Client: The target is the KfrA N-terminal DNA-binding domain-containing protein from Alteromonadaceae.

Target sequence: MSQQIVLLAIKSLVDDNKQPTLALVKGRLSSRQPMPLVIEAINAFKRDPSIIEGLTPAEPTVVASTNTLSLEKRVAELESQVAFLLKRVTQLEANH

Starting binder: NPEQERNIRIGMEMLKVVLKDMPEHFRDELSEKEAERRIKEARKLIDRLAKELIERKLSRQGIEDFIEREFDKFMAN

Backbone model:
Amino acid sequence: MSQQIVLLAIKSLVDDNKQPTLALVKGRLSSRQPMPLVIEAINAFKRDPSIIEGLTPAEPTVVASTNTLSLEKRVAELESQVAFLLKRVTQLEANH
Amino acid sequence: NPEQERNIRIGMEMLKVVLKDMPEHFRDELSEKEAERRIKEARKLIDRLAKELIERKLSRQGIEDFIEREFDKFMAN
Repeated sequence: MSQQIVLLAIKSLVDDNKQPTLALVKGRLSSRQPMPLVIEAINAFKRDPSIIEGLTPAEPTVVASTNTLSLEKRVAELESQVAFLLKRVTQLEANH
Repeated sequence: NPEQERNIRIGMEMLKVVLKDMPEHFRDELSEKEAERRIKEARKLIDRLAKELIERKLSRQGIEDFIEREFDKFMAN
């Protein structure tokens, strides 16, 4: 949750064509965040800039539904596989 | 004193990140001449803070607050 706040500040700077430096990111925060959290978020952004592309403010109206539907289907399939494996383990414990 | 060594190591890693960040900031925000001047001052600041971290034996939270306070002071002039 707190890292998302810092990532939103980073996105704001990137949208303004500014490099998300420590001082600029801290200046975009409405509430003070622990400096290690700010540093970690900046480093995460530098490693993978795509982490800010899906971010929206606390308003949910901007989330793209088509990409969400595809991801939800993939997550549901993985959850089904995990649930199946858990049932398999439970059955093995009961049958011994 | 393994806990103090761990805390100092954490502080040194924070300072290393700050030292990488400051030149990027100044080169984007200032003229070439002004950026070089501020980068030299930033390096001196970081060296002093590293020595103070070793001497002061701060808690982890104390290290975080100390670095943040000194960073904010330096960036505000």

Consultant: Every structure and outcome here comes from a computer prediction, with nothing measured in a lab.

Client: The first design edits the binder's Glu24 to His and Glu64 to Val. What happens?

Consultant: Computed binding goes down. Glu24 hydrogen-bonds to the target's Gln19 and forms a salt bridge with its Lys46, while Glu64 rests against target Pro36. The edited binder has no reliable placement. Losing the charge opposite Lys46 may matter, but either edit could be responsible. The starting binder remains the working design.

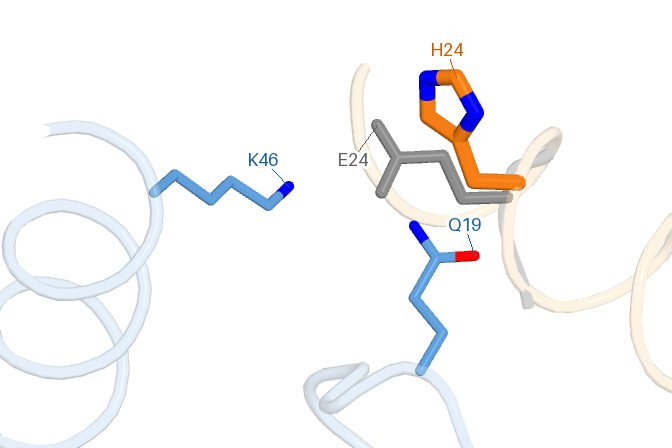
Glu24 to His near target Gln19 and Lys46, with the old side chain gray, the new one orange and target residues blue. These views use one predicted model apiece and draw its polar contacts as dashes; the text goes by what most predictions agree on, which may be fewer bonds.

Client: What about Leu45 to Phe with Phe71 to Tyr?

Consultant: That is a predicted gain, and it becomes the working design. Phe71, in the binder's third helix, lies against target Leu22, Ala23, Lys26 and Met35. Tyrosine keeps the ring and adds a hydroxyl, still packing against Leu22, Lys26 and Met35 while now hydrogen-bonding to Ala23's backbone. Elsewhere, binder His25 reaches target Ala23, and binder Glu29 pairs with target Lys18. The new hydrogen bond is a plausible cause, though Phe45, which like the leucine makes no lasting target contact, could help indirectly.

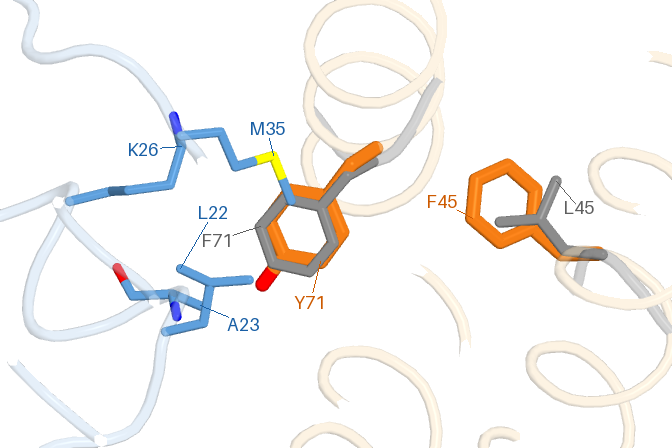
Phe71 to Tyr and Leu45 to Phe, with target Leu22, Ala23, Lys26 and Met35.

Client: And Glu13 to Tyr with Glu64 to Tyr?

Consultant: This is a far poorer predicted binder, with no dependable pose. Glu13 has no regular partner on the target, whereas Glu64 touches the target's Pro36. A bulky ring may fit badly beside that proline, although the two edits cannot be separated.

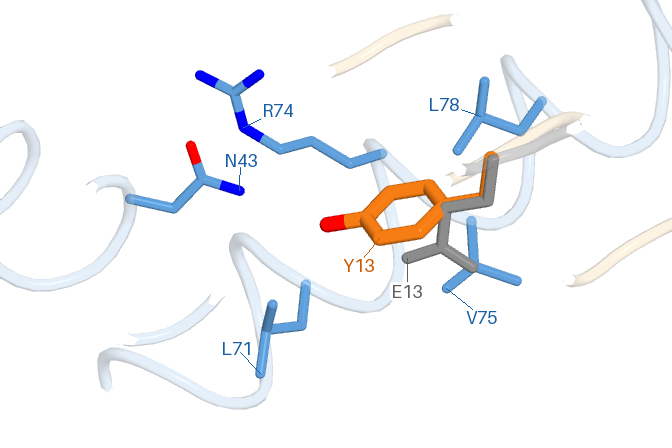
Glu13 to Tyr, with target Asn43, Leu71, Arg74, Val75 and Leu78.

Client: How do Met12 to Phe and Lys16 to Arg fare?

Consultant: Computed binding stays about level, so the working design stands. Neither first-helix position holds on to the target before or after, and each keeps its character, one hydrophobic and one positive.

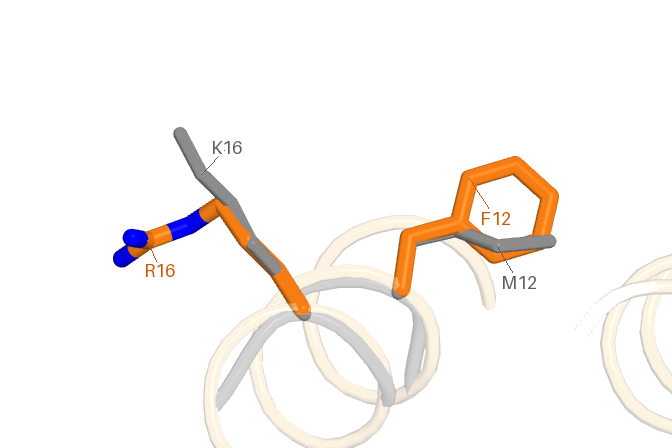
Met12 to Phe and Lys16 to Arg, with no target residue close enough to draw.

Client: Suppose Ile67 goes to Met and Tyr71 to Ile.

Consultant: The prediction shows a large loss. Both original residues lean on the target's Met35, and Tyr71 also meets its Leu22, Lys26 and Ala23. No convincing complex emerges afterward. Isoleucine has neither the broad ring nor the hydroxyl, so it probably covers that patch poorly, and the flexible methionine may add to the trouble.

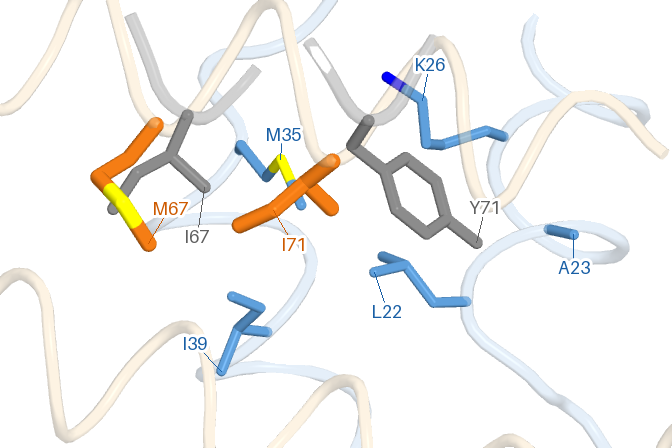
Tyr71 to Ile and Ile67 to Met, with target Leu22, Ala23, Lys26, Met35 and Ile39.

Client: What do Glu5 to Lys and Ile54 to Lys do?

Consultant: They leave predicted binding much as it is and are not kept. Neither site engages the target, with or without lysine. Binder Met14 picks up target Ile39, while binder Glu29 loses its salt bridge to target Lys18, which suggests that bridge may be dispensable.

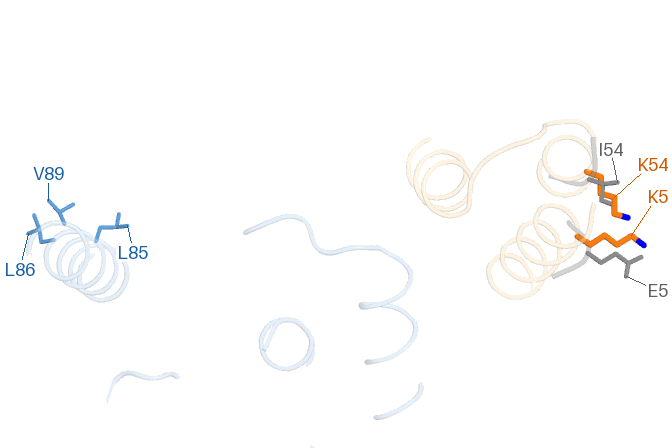
Glu5 to Lys and Ile54 to Lys, with target Leu85, Leu86 and Val89.

Client: And Arg9 to Phe with Glu29 to Pro?

Consultant: Computed binding goes down sharply, and the binder's position becomes uncertain. Arg9 has no consistent target contact, while Glu29 pairs with the target's Lys18. Proline removes that charge and lacks the backbone NH a helix needs, so a distorted first helix is a reasonable suspect.

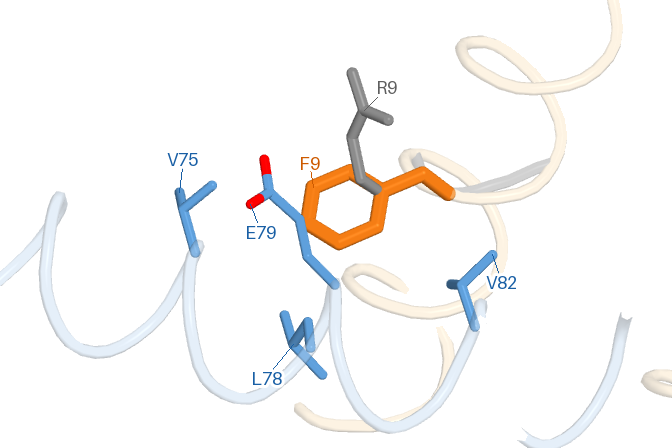
Arg9 to Phe, with target Val75, Leu78, Glu79 and Val82.

Client: What if Arg9 goes to Ile and Glu13 to Leu?

Consultant: The prediction is essentially unchanged, as is the working design. Old and new side chains alike form no lasting contact with the target. Both sites can evidently lose their charge, which points toward Pro29 and Tyr64 in the earlier losses without clearing the aromatic rings placed here.

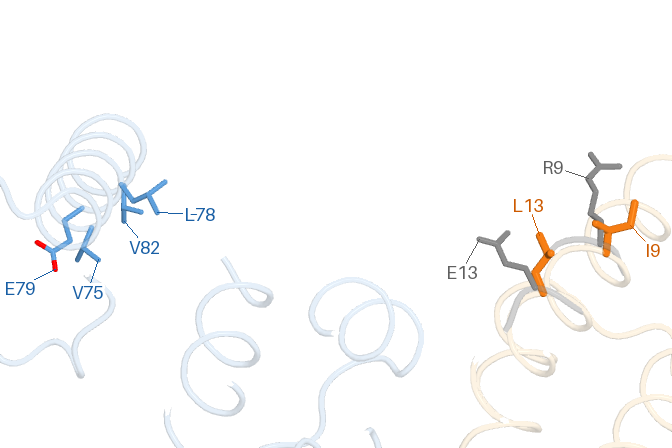
Arg9 to Ile and Glu13 to Leu, with target Val75, Leu78, Glu79 and Val82.

Client: How about Met12 to Pro and Ile67 to His?

Consultant: That design comes out far behind in the prediction, lacking a trustworthy pose. Met12 has no target partner and tolerates phenylalanine, but proline could kink its helix. Histidine meanwhile puts a polar ring where Ile67 offers a hydrophobic surface to target Met35. Either could explain it.

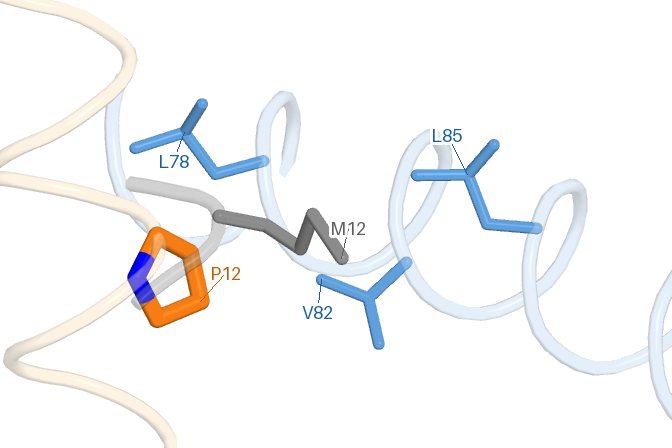
Met12 to Pro, with target Leu78, Val82 and Leu85.

Client: What comes of Asn1 to Ser and Arg60 to Lys?

Consultant: The pair is predicted to improve binding and joins the working design. Position 1 is the binder's tip and position 60 is in its third helix. Neither makes a sustained target contact before or after, so the contacts do not explain the gain.

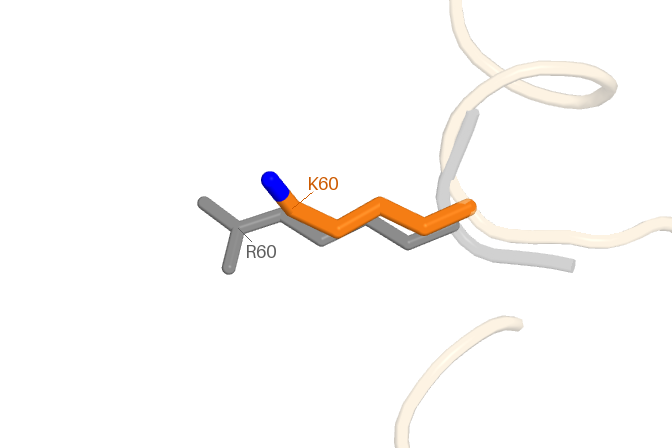
Arg60 to Lys, with no target residue close enough to draw.

Client: And Asp21 to Leu with Asp28 to Asn?

Consultant: Together they are predicted to impair binding severely, leaving no clear placement. Binder Asp21 nestles against target Thr21 and Leu22 and hydrogen-bonds to the latter's backbone, something a leucine side chain cannot do. Asp28 only grazes target Gln19, so the edit at 21 seems the likelier cause.

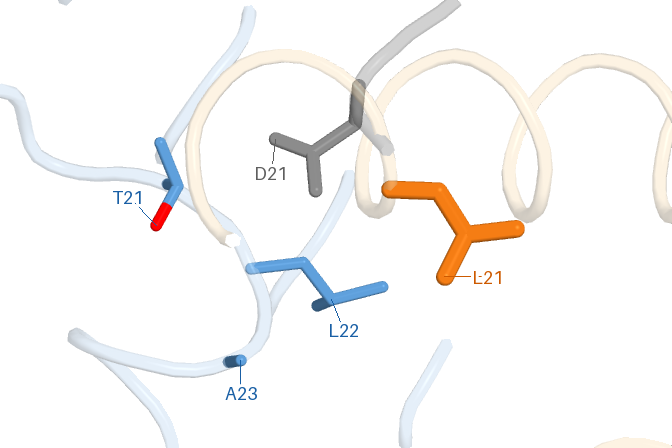
Asp21 to Leu, with target Thr21, Leu22 and Ala23.

Client: What about leucine in two places, Glu64 to Leu and Tyr71 to Leu?

Consultant: It is a much poorer predicted binder, and its docking is unresolved. Glu64 normally meets target Pro36, and Tyr71 spans target Leu22, Lys26 and Met35 while bonding to Ala23. Hydrophobicity alone may not replace that ring. Still, every design altering Glu64 has also lost ground, so the blame may be shared.

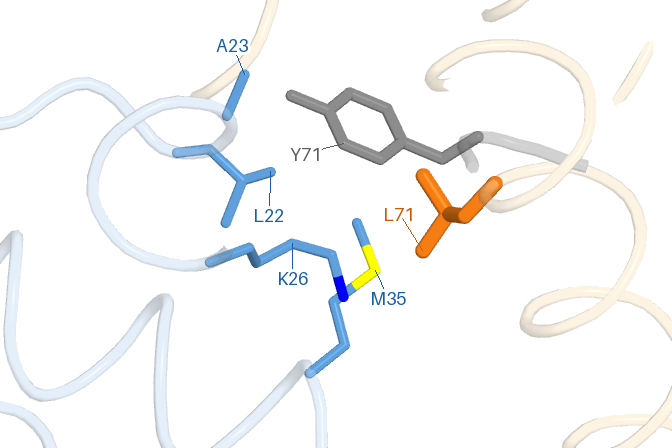
Tyr71 to Leu, with target Leu22, Ala23, Lys26 and Met35.

Client: How do Glu68 to Met and Tyr71 to His compare?

Consultant: They bring a large predicted loss, with no credible complex. Glu68 forms salt bridges with target Lys26 and Arg32 and packs against target Met35. Methionine might preserve the packing but cannot pair with those charges. Histidine keeps a ring at 71, but a smaller, more polar one that may cover the neighboring patch less well.

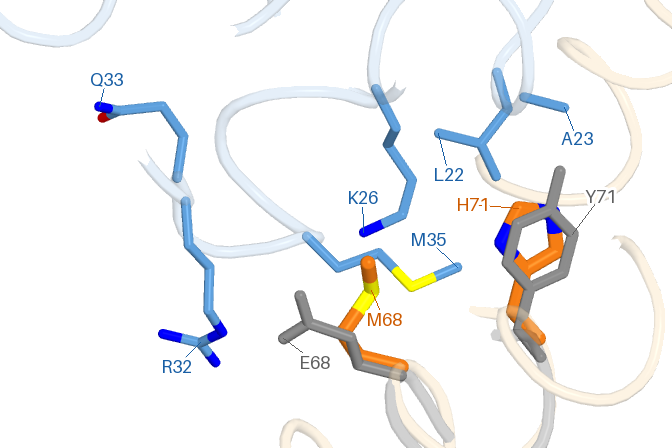
Tyr71 to His and Glu68 to Met, with target Leu22, Ala23, Lys26, Arg32 and Met35.

Client: Suppose Asp21 goes to Pro and His25 to Asn.

Consultant: Computed binding falls steeply, and no firm pose remains. The originals sit a helical turn apart, Asp21 bonding to the backbone of target Leu22, and His25 bonding to target Thr21 while lying against Ala23 and Leu24. Proline gives up the aspartate's bond and may bend the helix, and asparagine offers less packing surface than histidine.

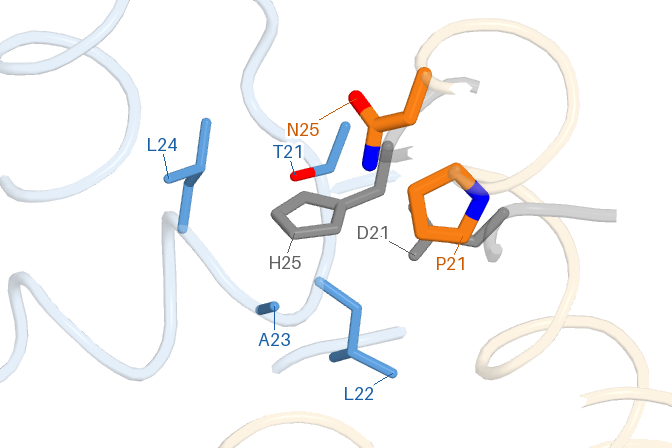
Asp21 to Pro and His25 to Asn, with target Thr21, Leu22, Ala23 and Leu24.

Client: And Glu29 to Asn with Ile67 to Ser?

Consultant: This one lands well behind in the prediction, without a settled position on the target. In the working design, Glu29 pairs with target Lys18 and touches target Leu24, while Ile67 contacts target Met35. Small, polar serine probably leaves that methionine poorly covered. The Lys18 bridge looks dispensable, but asparagine could also weaken the helix.

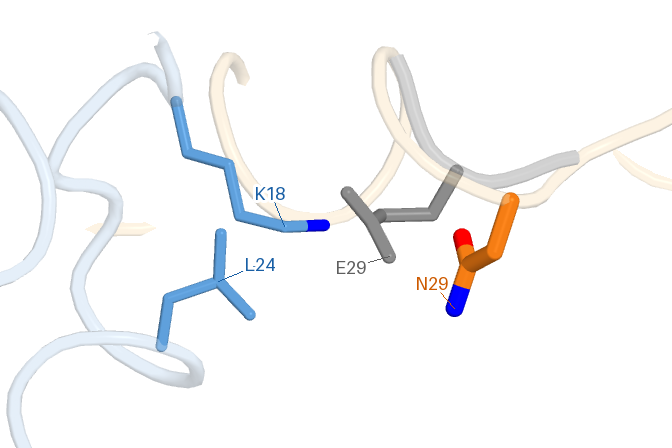
Glu29 to Asn, with target Lys18 and Leu24.

Client: What happens with Asp65 to Ser and Glu68 to Ser?

Consultant: Computed binding goes down a long way. Asp65's salt bridge to target Arg32 disappears, as do Glu68's to target Lys26 and Arg32. Ser65 has no regular contact, and Ser68 keeps only target Met35. The binder shifts, its Asp72 takes up Arg32, and its Glu29 leaves target Leu24. This positive patch appears to need more negative charge than remains.

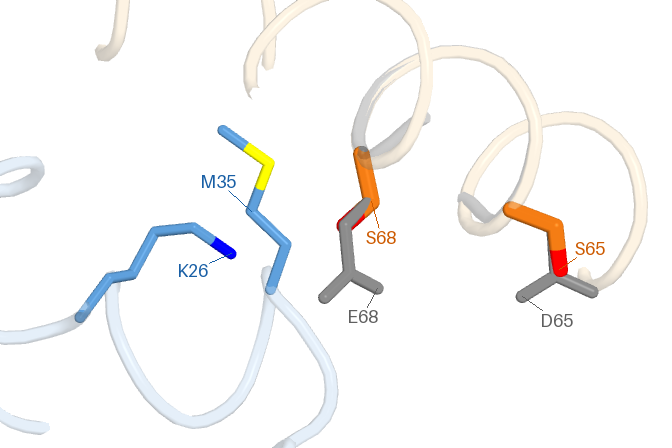
Glu68 to Ser and Asp65 to Ser, with target Lys26 and Met35.

Client: How about Gln4 to Leu and Pro23 to Lys?

Consultant: That makes a better predicted binder, which becomes the working design. Neither site contacts the target consistently, before or after. Along the same helix, though, Met14 gains target Ile39 and Val18 gains target Met35, while Val17 lets go of Ile39. Removing a proline may let the helix settle differently, but the edit at position 4 could contribute too.

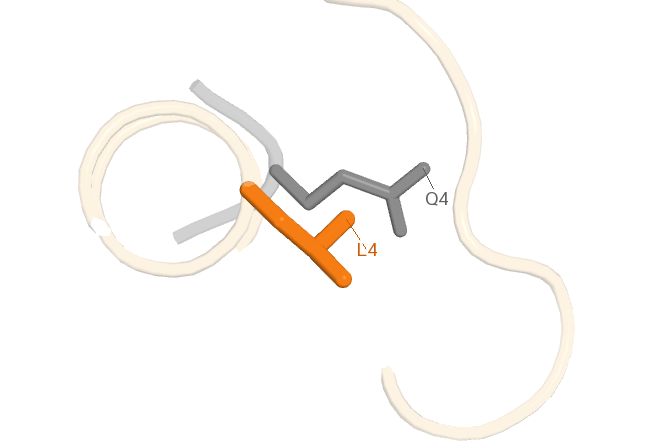
Gln4 to Leu, with no target residue close enough to draw.

Client: And His25 to Tyr with Asp72 to Met?

Consultant: A large predicted loss follows, with the binding arrangement left uncertain. His25 fits against target Thr21, Ala23 and Leu24, and tyrosine may be too long to reproduce its hydrogen bond to Thr21. Methionine also removes the charge through which Asp72 pairs with target Lys26.

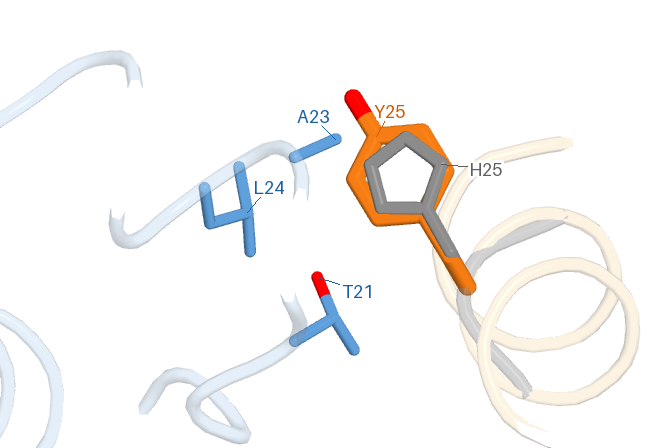
His25 to Tyr, with target Thr21, Ala23 and Leu24.

Client: What about Asp21 to Ser and Asp72 to Lys?

Consultant: They are predicted to impair binding greatly, and no reliable pose emerges. Serine can hydrogen-bond, but it is shorter and uncharged and may miss the target Leu22 backbone that Asp21 reaches. Lysine at 72 replaces a salt bridge to target Lys26 with likely repulsion. Neither effect is isolated.

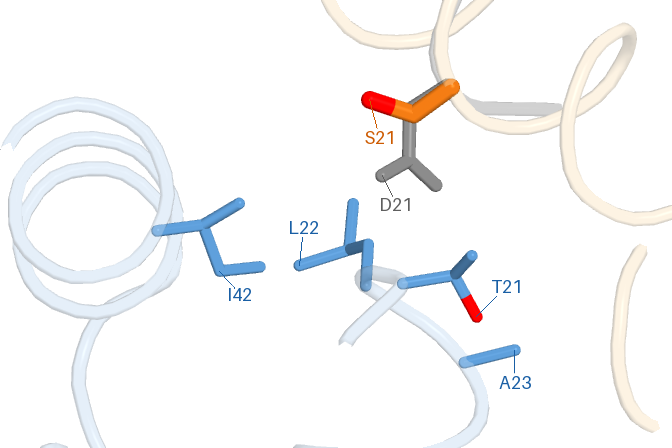
Asp21 to Ser, with target Thr21, Leu22, Ala23 and Ile42.

Client: Which design is best overall?

Consultant: The one carrying Asn1 to Ser, Gln4 to Leu, Pro23 to Lys, Leu45 to Phe, Arg60 to Lys and Phe71 to Tyr. It comes out far ahead of the start in the prediction, with a confidently modelled interface.

Final binder: SPELERNIRIGMEMLKVVLKDMKEHFRDELSEKEAERRIKEARKFIDRLAKELIERKLSKQGIEDFIEREYDKFMAN

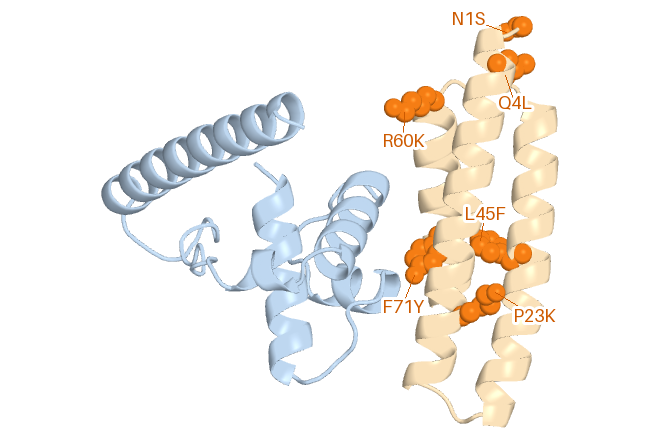
The whole final complex, with the target pale blue, the binder pale orange and side chains that differ from the start as orange spheres.

Client: So what does this target want from a binder?

Consultant: The predictions favor hydrophobic packing flanked by specific polar contacts, supplied by the binder's first and third helices. Met14, Val18 and Ile67 gather around the target's Met35, with Met14 also reaching its Pro36 and Ile39. Position 71 suits a large aromatic side chain against target Leu22, Lys26 and Met35, and tyrosine adds a hydrogen bond to Ala23's backbone.

Around that center, they favor acidic residues at binder positions 68 and 72, facing target Lys26 and Arg32, and glutamate at 24, facing target Gln19 and Lys46. Binder Asp21 and His25 supply hydrogen bonds to the target's Leu22 backbone and Thr21, and binder Glu64 is best left against target Pro36.

The predictions disfavor stripping or reversing those acidic charges, shrinking the side chain at 71, making 67 polar or adding proline to the first helix. Since the edits come in pairs, these preferences are inferences about individual positions. Sites outside the interface are more forgiving, and some edits there accompany predicted gains.